User: A phenylalanine on a strand of Cytokine-like protein 1, from Ostariophysi, sits in the middle of the site this minibinder is modelled to cover.

The target sequence is MLRNTLCFLTLVPLVWGQPYPIPPTCYTKVLTMGKEISQRVVEMKTSHDTRSCTHHMPYLNIDVHNACVMHTMNSYMSMLDGLRQRRCGYSRRVQALRGMIRQLYIIMSQRCHGELVFTVDNCAALERRPMGG

The starting binder is GLSEEERRELLEMLRLIMRSNLRFFRRLLESGRLPRGLTVRAKLRGRTFEMPIRAETAEELEEQFRRFQEEIERYIRSQ

In silico complex, binder last:
């Protein structure tokens, strides 16, 4: 067949549909990370390796639109840090989850520059959500 | 300036943000957990918008959020 090497090679990525992932927008990325964090909290609270230390912790559903989401992430990381004296608090699952929350926090605070950001001046005053029940 | 696509995306983000936060603060208000003196802030492209929460009823809260959203929408459309 035709497809001389030079012309065909310049068209190969388009023809074979090799995905050139378009980087997600900052908003799409934070939505995806928030959903993944929420799922990993469920896994942490239910998995055999971590549930004995974590089943009493609240579920975390990251709502990136919420004006207190940054405070909520900080509070949850503090709860995870409070597990340090327990053996499963140092597990790879718990540490990975804390790392993901920190990464989302950094992305929302620093890398989504110019996007619309909502905050409230005293989210601590709203903290009646049971962090430990 | 914003492109037309960027403007449309920001208006949709604003709608979602307003819906989420109105629901959040309304729930606090109705349960008696909304403290006085809170200010909601929106920051966009170096401009800051402030809404001190003054509402005592859910209906007043909805109106406050509607006016805040309209203010920010006017800014987005002017960009």
């Amino acid at each position: 067949m035709l497809r001389n090497t030079l012309c065909f090679l310049t068209l190969v990525p388009l023809v074979w549909g090799q995905p050139y992932p378009i980087p997600p927008t900052c908003y799409t990325k934070v939505l995806t990370m928030g959903k993944e964090i929420s799922q990993r909290v469920v896994e942490m609270k239910t998995s055999h390796d971590t549930r004995s230390c974590t089943h009493h912790m609240p579920y975390l559903n990251i709502d990136v639109h919420n004006a207190c989401v940054m405070h909520t992430m900080n509070s949850y990381m503090s709860m995870l840090d409070g597990l340090r004296q327990r053996r499963c608090g140092y597990s790879r699952r718990v540490q990975a989850l804390r790392g993901m929350i920190r990464q989302l926090y950094i992305i929302m605070s620093q890398r989504c520059h110019g996007e619309l950001v909502f905050t409230v001046d005293n989210c601590a005053a709203l903290e009646r959500r049971p962090m430990g029940g | 300036g914003l492109s037309e696509e960027e403007r449309r995306e920001l208006l949709e983000m604003l709608r979602l943000i307003m819906r989420s936060n109105l629901r959040f603060f309304r729930r606090l208000l109705e349960s008696g957990r909304l403290p006085r003196g809170l200010t909601v802030r929106a920051k966009l492209r170096g401009r800051t918008f402030e809404m001190p929460i003054r509402a005592e009823t859910a209906e007043e809260l909805e109106e406050q959020f509607r006016r805040f959203q309209e203010e920010i929408e006017r800014y987005i459309r002017s960009q």

How do they meet?

Expert: That residue is the target's F118, surrounded by nonpolar side chains from the binder's two helices and first strand. This strand, including positions 39 to 44, pairs with the target's backbone from V117 to D121. The first helix, including positions 9 to 28, also lies against the target's loop from D63 to A67. All structures and effects here come from comparing computed predictions, and none is measured.

User: Call the best design so far the template. Changed positions are the binder's, and the residues they touch are the target's. Do S to Y at position 20 and A to Y at position 42 weaken binding? S20 hydrogen-bonds to D63, and A42 rests on F118.

Expert: Yes, predicted binding is far weaker. Y20 lies against D63, H65 and N66 and hydrogen-bonds to N66, while Y42 still meets F118. The binder's L14 and L16 lose their contacts, suggesting that the added bulk displaces the helix.

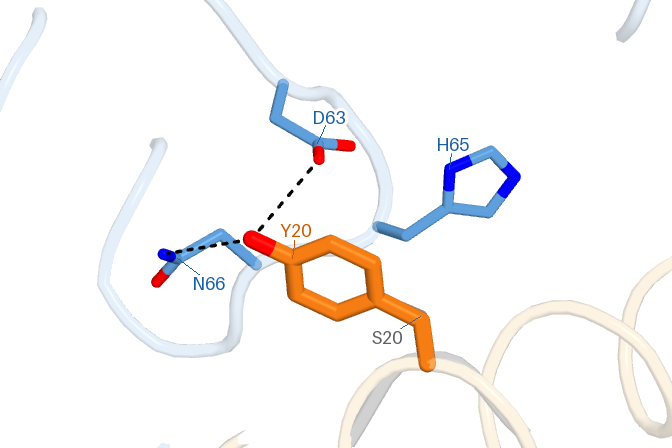
S to Y at position 20 is shown with the old side chain gray, the new one orange, and target D63, H65 and N66 blue. Each close-up shows one of several predicted models, with close polar atoms joined by dashes; the text goes by what most predictions agree on, which may be fewer bonds.

User: Consider N to T at position 21, P to Q at 35, G to E at 37 and R to Y at 45. N21 hydrogen-bonds to the backbone of H65 and A67. In the loops, P35 rests on A125 and L126, G37 grazes D121, and R45 grazes G114. Is binding raised, lowered or preserved?

Expert: Lowered greatly, by prediction. No reliable pose emerges, so the new contacts are unknown. Threonine may be too short for asparagine's bonds, but any of these changes could contribute.

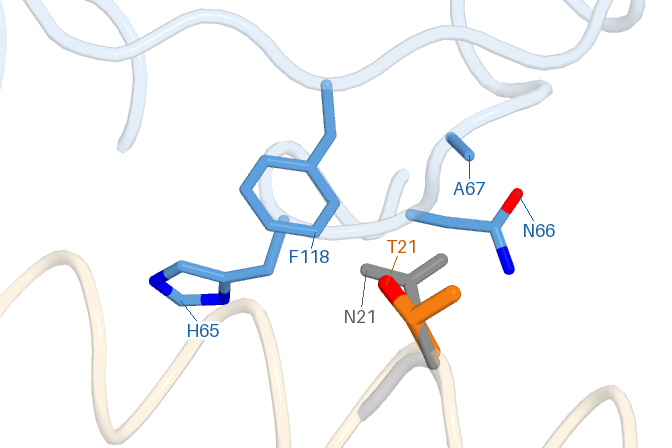
N to T at position 21 is overlaid on the earlier pose beside target H65, N66, A67 and F118.

User: Rate L to M at position 28 with R to Q at 33. L28 contacts L126, while loop residue R33 brushes L126 and R128.

Expert: Most likely neutral for predicted binding. M28 keeps the L126 contact and Q33 still brushes it, so methionine seems an adequate nonpolar substitute.

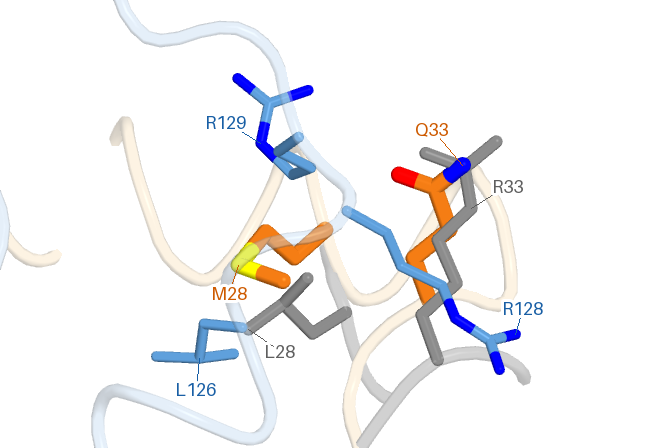
L to M at position 28 and R to Q at 33 appear with target L126, R128 and R129.

User: Do L to F at position 10, M to F at 18, N to Q at 21 and R to I at 41 weaken binding? L10 grazes L116, M18 presses on F118, N21 bonds to the target loop, and R41 pairs with T119 through the backbone.

Expert: Yes, the prediction is far worse, with no dependable placement. Glutamine keeps the amide, but its extra length may misalign it. A ring at 18 could also crowd F118.

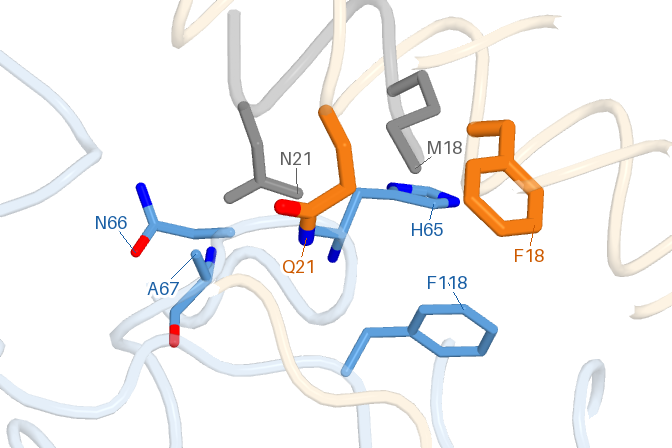
N to Q at position 21 and M to F at 18 appear with target H65, N66, A67 and F118.

User: Consider M to D at position 13, N to L at 21, F to Y at 24 and L to I at 38. Besides N21's loop bonds, M13 touches Y27, F24 touches N66 and L126, and loop residue L38 touches V120, N122 and L126. What happens to binding?

Expert: It is predicted to fall sharply, and the mutant finds no convincing pose. Leucine is about asparagine's size, but its side chain cannot hydrogen-bond, which is one possible cause.

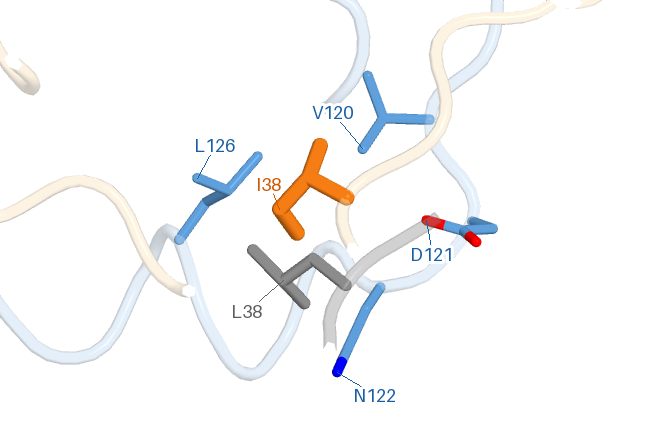
L to I at position 38 is shown near target V120, D121, N122 and L126.

User: Rate I to L at position 17, F to S at 24, F to V at 25 and R to L at 41. I17 contacts H65, L116 and F118, F24 covers N66 and L126, F25 meets V120, and R41 pairs with T119.

Expert: Most likely harmful, as modelled. L17 and L41 keep those contacts. S24 hydrogen-bonds to N66 but leaves L126, V25 falls short of V120, and the binder's F68 loses F118. Reduced nonpolar coverage probably explains the decline.

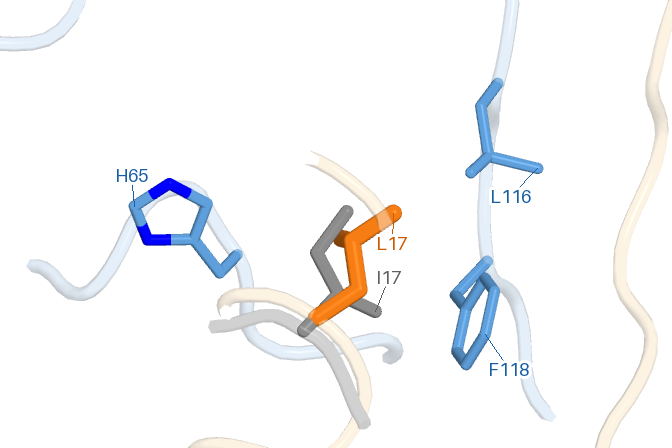
I to L at position 17 is shown among target H65, L116 and F118.

User: Do L to R at position 14 and N to I at 21 weaken binding? L14 lies on L116 and F118, and N21 bonds to H65 and A67.

Expert: Yes, severely in the prediction, which gives no trustworthy pose. Isoleucine removes the amide and arginine brings charge to a nonpolar patch, so either could be responsible.

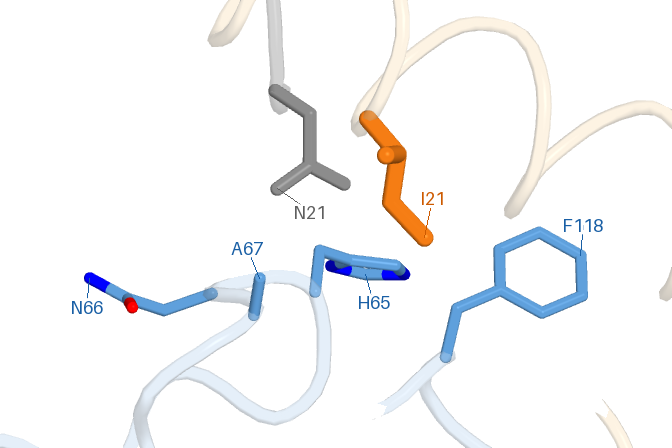
N to I at position 21 appears beside target H65, N66, A67 and F118.

User: Consider E to K at position 9, R to T at 27, L to Q at 38 and K to L at 43. E9 grazes T25, R27 has no steady partner, L38 contacts V120, N122 and L126, and K43 pairs with V117. Does binding rise, fall or hold?

Expert: It is expected to hold. K9 grazes I22, T27 stays free, and Q38 keeps only L126. L43 still pairs with V117, plausibly because that bond uses the backbone.

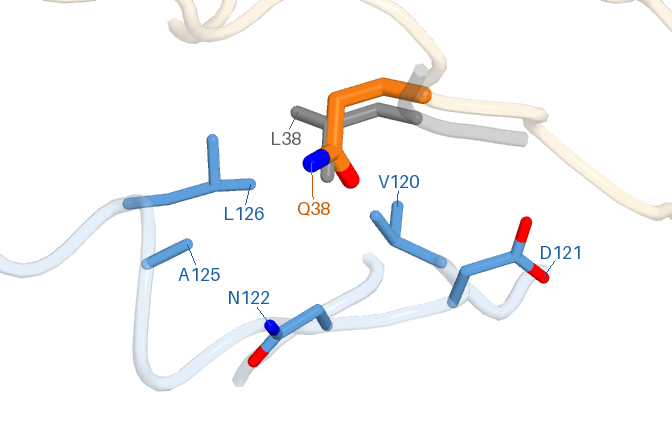
L to Q at position 38 is shown with target V120, N122 and L126.

User: Rate L to Y at position 16, which touches H65, with F to E at 24, which touches N66 and L126.

Expert: Probably harmful to computed binding. Y16 retains H65, but E24 makes no lasting contact, and the binder's L28 loses L126. A carboxylate seems a poor partner for that target leucine.

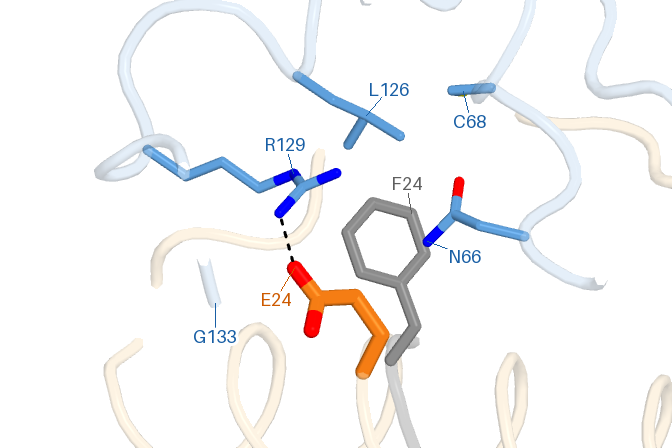
F to E at position 24 appears near target N66, C68, L126 and R129.

User: Do N to G at position 21, F to R at 25, L to N at 38 and R to K at 41 weaken binding? N21 bonds to the target loop, F25 and L38 share V120, and R41 pairs with T119.

Expert: Yes, predicted binding drops steeply and the pose is uncertain. Losing the amide while making V120's neighbours polar may undermine both areas.

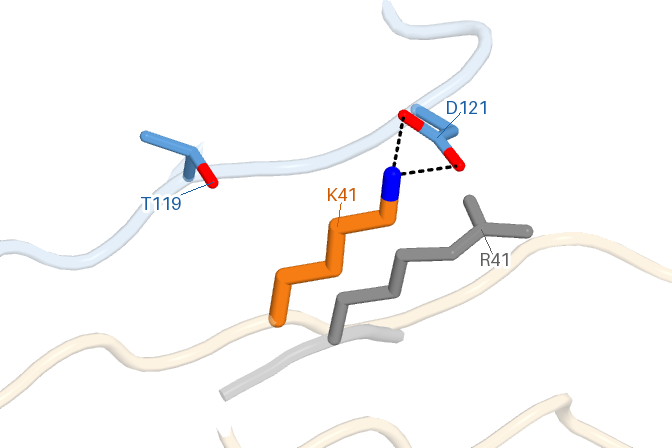
R to K at position 41 is shown opposite target T119 and D121.

User: Consider M to A at position 13, M to D at 18, L to A at 38 and A to S at 42. M13 touches Y27, M18 and A42 flank F118, and L38 meets V120, N122 and L126. Is binding raised, lowered or preserved?

Expert: Greatly lowered, as modelled. A13 and S42 keep their partners, but D18 leaves F118 and A38 only skims V120 and N122. Stripping nonpolar cover from the target strand is a likely cause.

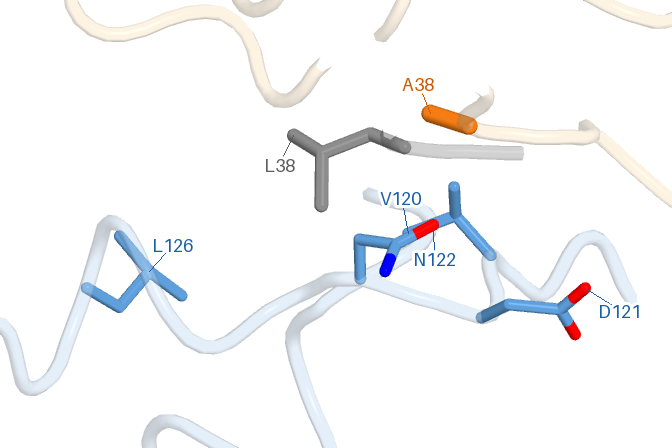
L to A at position 38 appears with target V120, D121, N122 and L126.

User: Rate F to Y at position 24 with R to H at 45. F24 lies on N66 and L126, and R45 brushes G114.

Expert: Most likely neutral in the prediction, so the template stays. Y24 keeps both contacts, presumably because the ring survives. H45 hydrogen-bonds to G114's backbone without evident benefit.

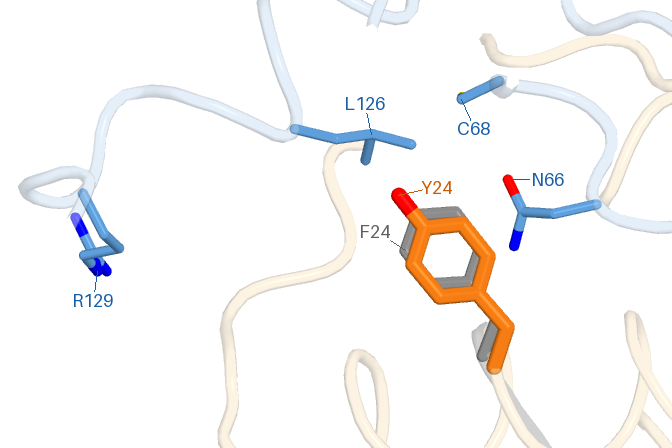
F to Y at position 24 is shown beside target N66, C68, L126 and R129.

User: Do F to M at position 24 and K to E at 43 weaken binding? F24 contacts N66 and L126, and K43 pairs with V117.

Expert: No, they are predicted to strengthen it, and this mutant becomes the template. M24 rests on N66, while E43 keeps the backbone bond and adds a salt bridge to the target's R111. That charge pairing is a plausible reason, though neither change is tested alone.

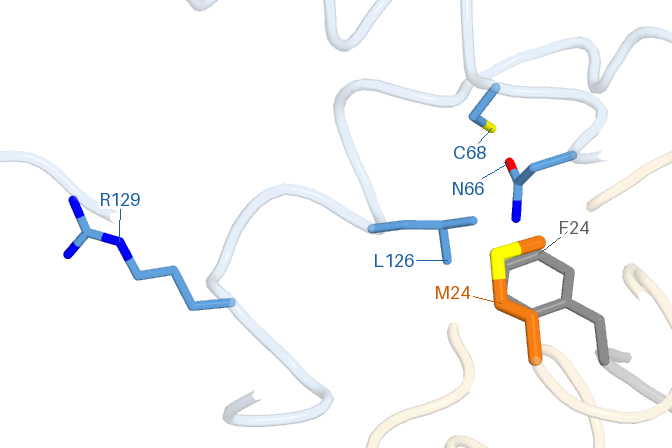
F to M at position 24 appears with target N66, C68, L126 and R129.

User: Consider N to A at position 21 and R to E at 27. In this template, N21 bonds to H65 and A67, and R27 touches M131. How does binding respond?

Expert: Predicted binding falls a long way, leaving no credible pose. Every mutant replacing N21 shares this result, which implicates its hydrogen bonds, although each carries other changes too.

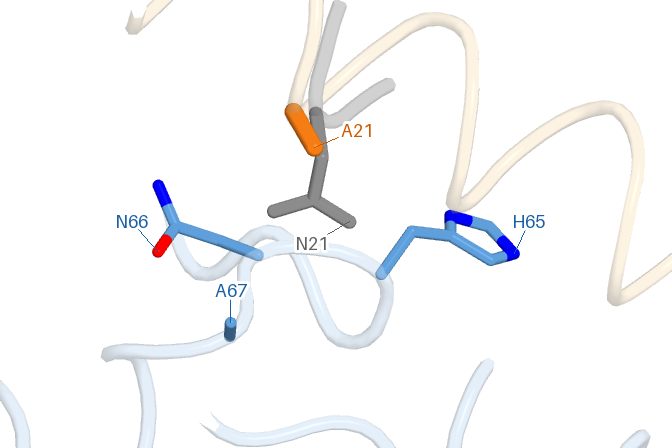
N to A at position 21 is shown against target H65, N66 and A67.

User: Rate L to N at position 14, L to M at 16, I to G at 17 and L to A at 28. L14 and I17 contact L116 and F118, L16 and I17 contact H65, and L28 meets L126 and M131.

Expert: Most likely beneficial, by prediction, and all four enter the template. N14 keeps L116 and M16 keeps H65, while G17 and A28 hardly reach the target. The binder's E9 gains T25 and Y27, and its M13 gains L116, though N21 loses its bond to H65. Smaller side chains may let the helix resettle, but the contacts do not clearly explain the gain.

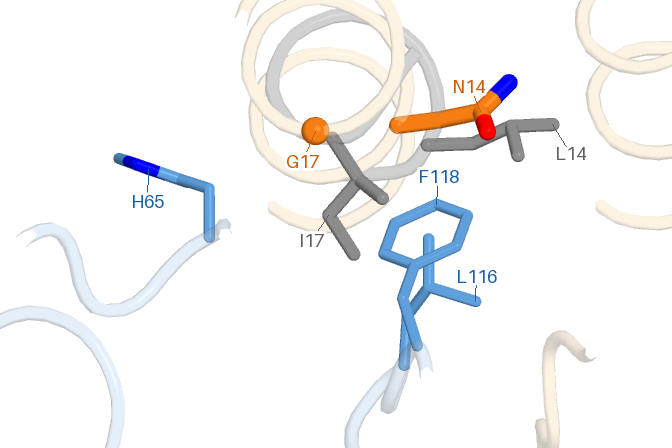
I to G at position 17 and L to N at 14 appear with target H65, L116 and F118.

User: Do L to N at position 10 and V to L at 40 weaken binding? L10 skims G114, E115 and L116, and V40 skims T119 and V120.

Expert: No, predicted binding looks unaffected. N10 hydrogen-bonds to the backbone of G114 and L116, and L40 reaches F118. The binder's T39 loses its backbone pairing with D121, perhaps offsetting these gains.

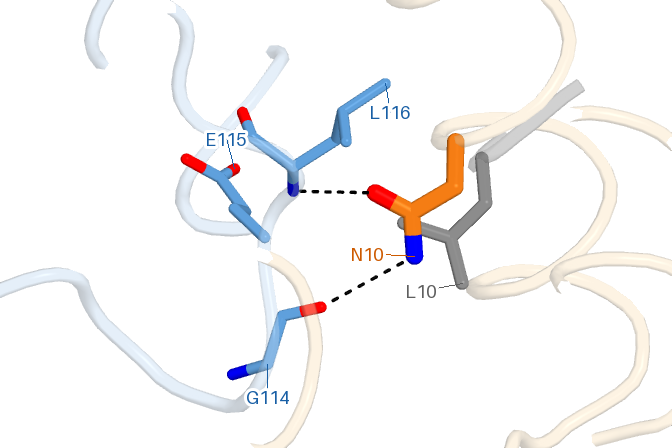
L to N at position 10 is shown near target G114, E115 and L116.

User: Consider L to I at position 10, M to Q at 13, A to F at 28 and L to S at 44. L10 skims G114 through L116, M13 contacts Y27, E115 and L116, A28 grazes L126, and L44 rests on L116. Does binding rise, fall or hold?

Expert: It holds in the prediction, so the template stays. I10 grazes L116 and F28 covers L126. Q13 and S44 hydrogen-bond to the backbone of L116 and E115, respectively, which may merely repay the cost of removing polar groups from water.

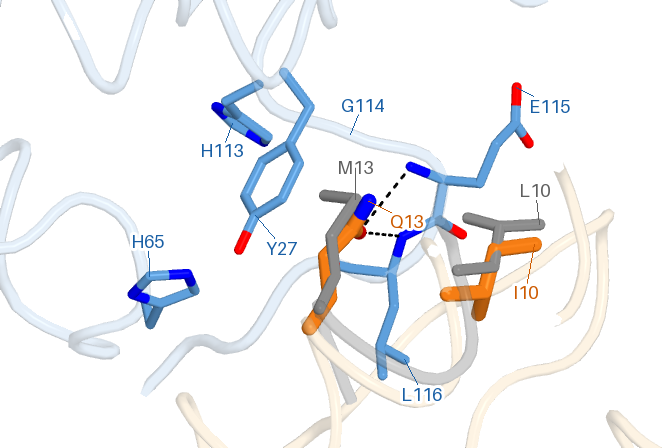
M to Q at position 13 and L to I at 10 appear with target Y27, G114, E115 and L116.

User: Which design is best overall?

Expert: The current template, predicted to bind better than the start. It carries L to N at position 14, L to M at 16, I to G at 17, F to M at 24, L to A at 28 and K to E at 43.

Its sequence is GLSEEERRELLEMNRMGMRSNLRMFRRALESGRLPRGLTVRAELRGRTFEMPIRAETAEELEEQFRRFQEEIERYIRSQ

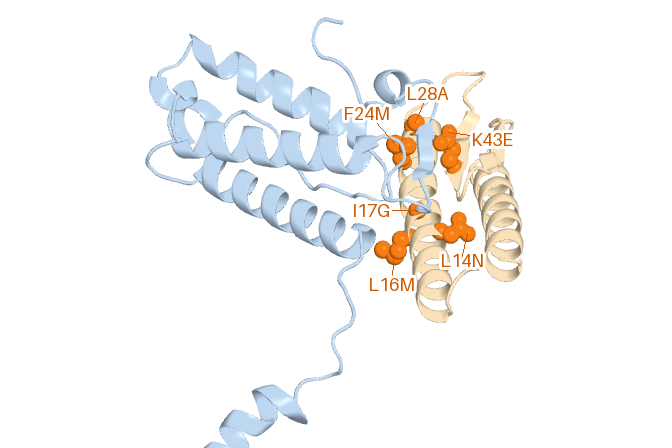
The final complex shows the target pale blue, the binder pale orange, and side chains differing from the start as orange spheres.

User: What does this target want from a binder?

Expert: The predictions favor asparagine at binder position 21, hydrogen-bonding to the target loop around N66 and A67. They favor a strand paired through positions 39, 41 and 43, probably with glutamate at 43 facing the target's R111. They also favor nonpolar cover, with binder M18 and a small A42 on target F118, F25 on V120, and methionine or an aromatic ring at 24 near N66 and L126. Positions 10 and 28 appear tolerant.

They disfavor replacing N21, adding bulk at 20 and 42 together, and putting aspartate at 18 or serine or glutamate at 24. All of this is inferred from combined changes, and extra hydrogen bonds do not reliably improve predicted binding.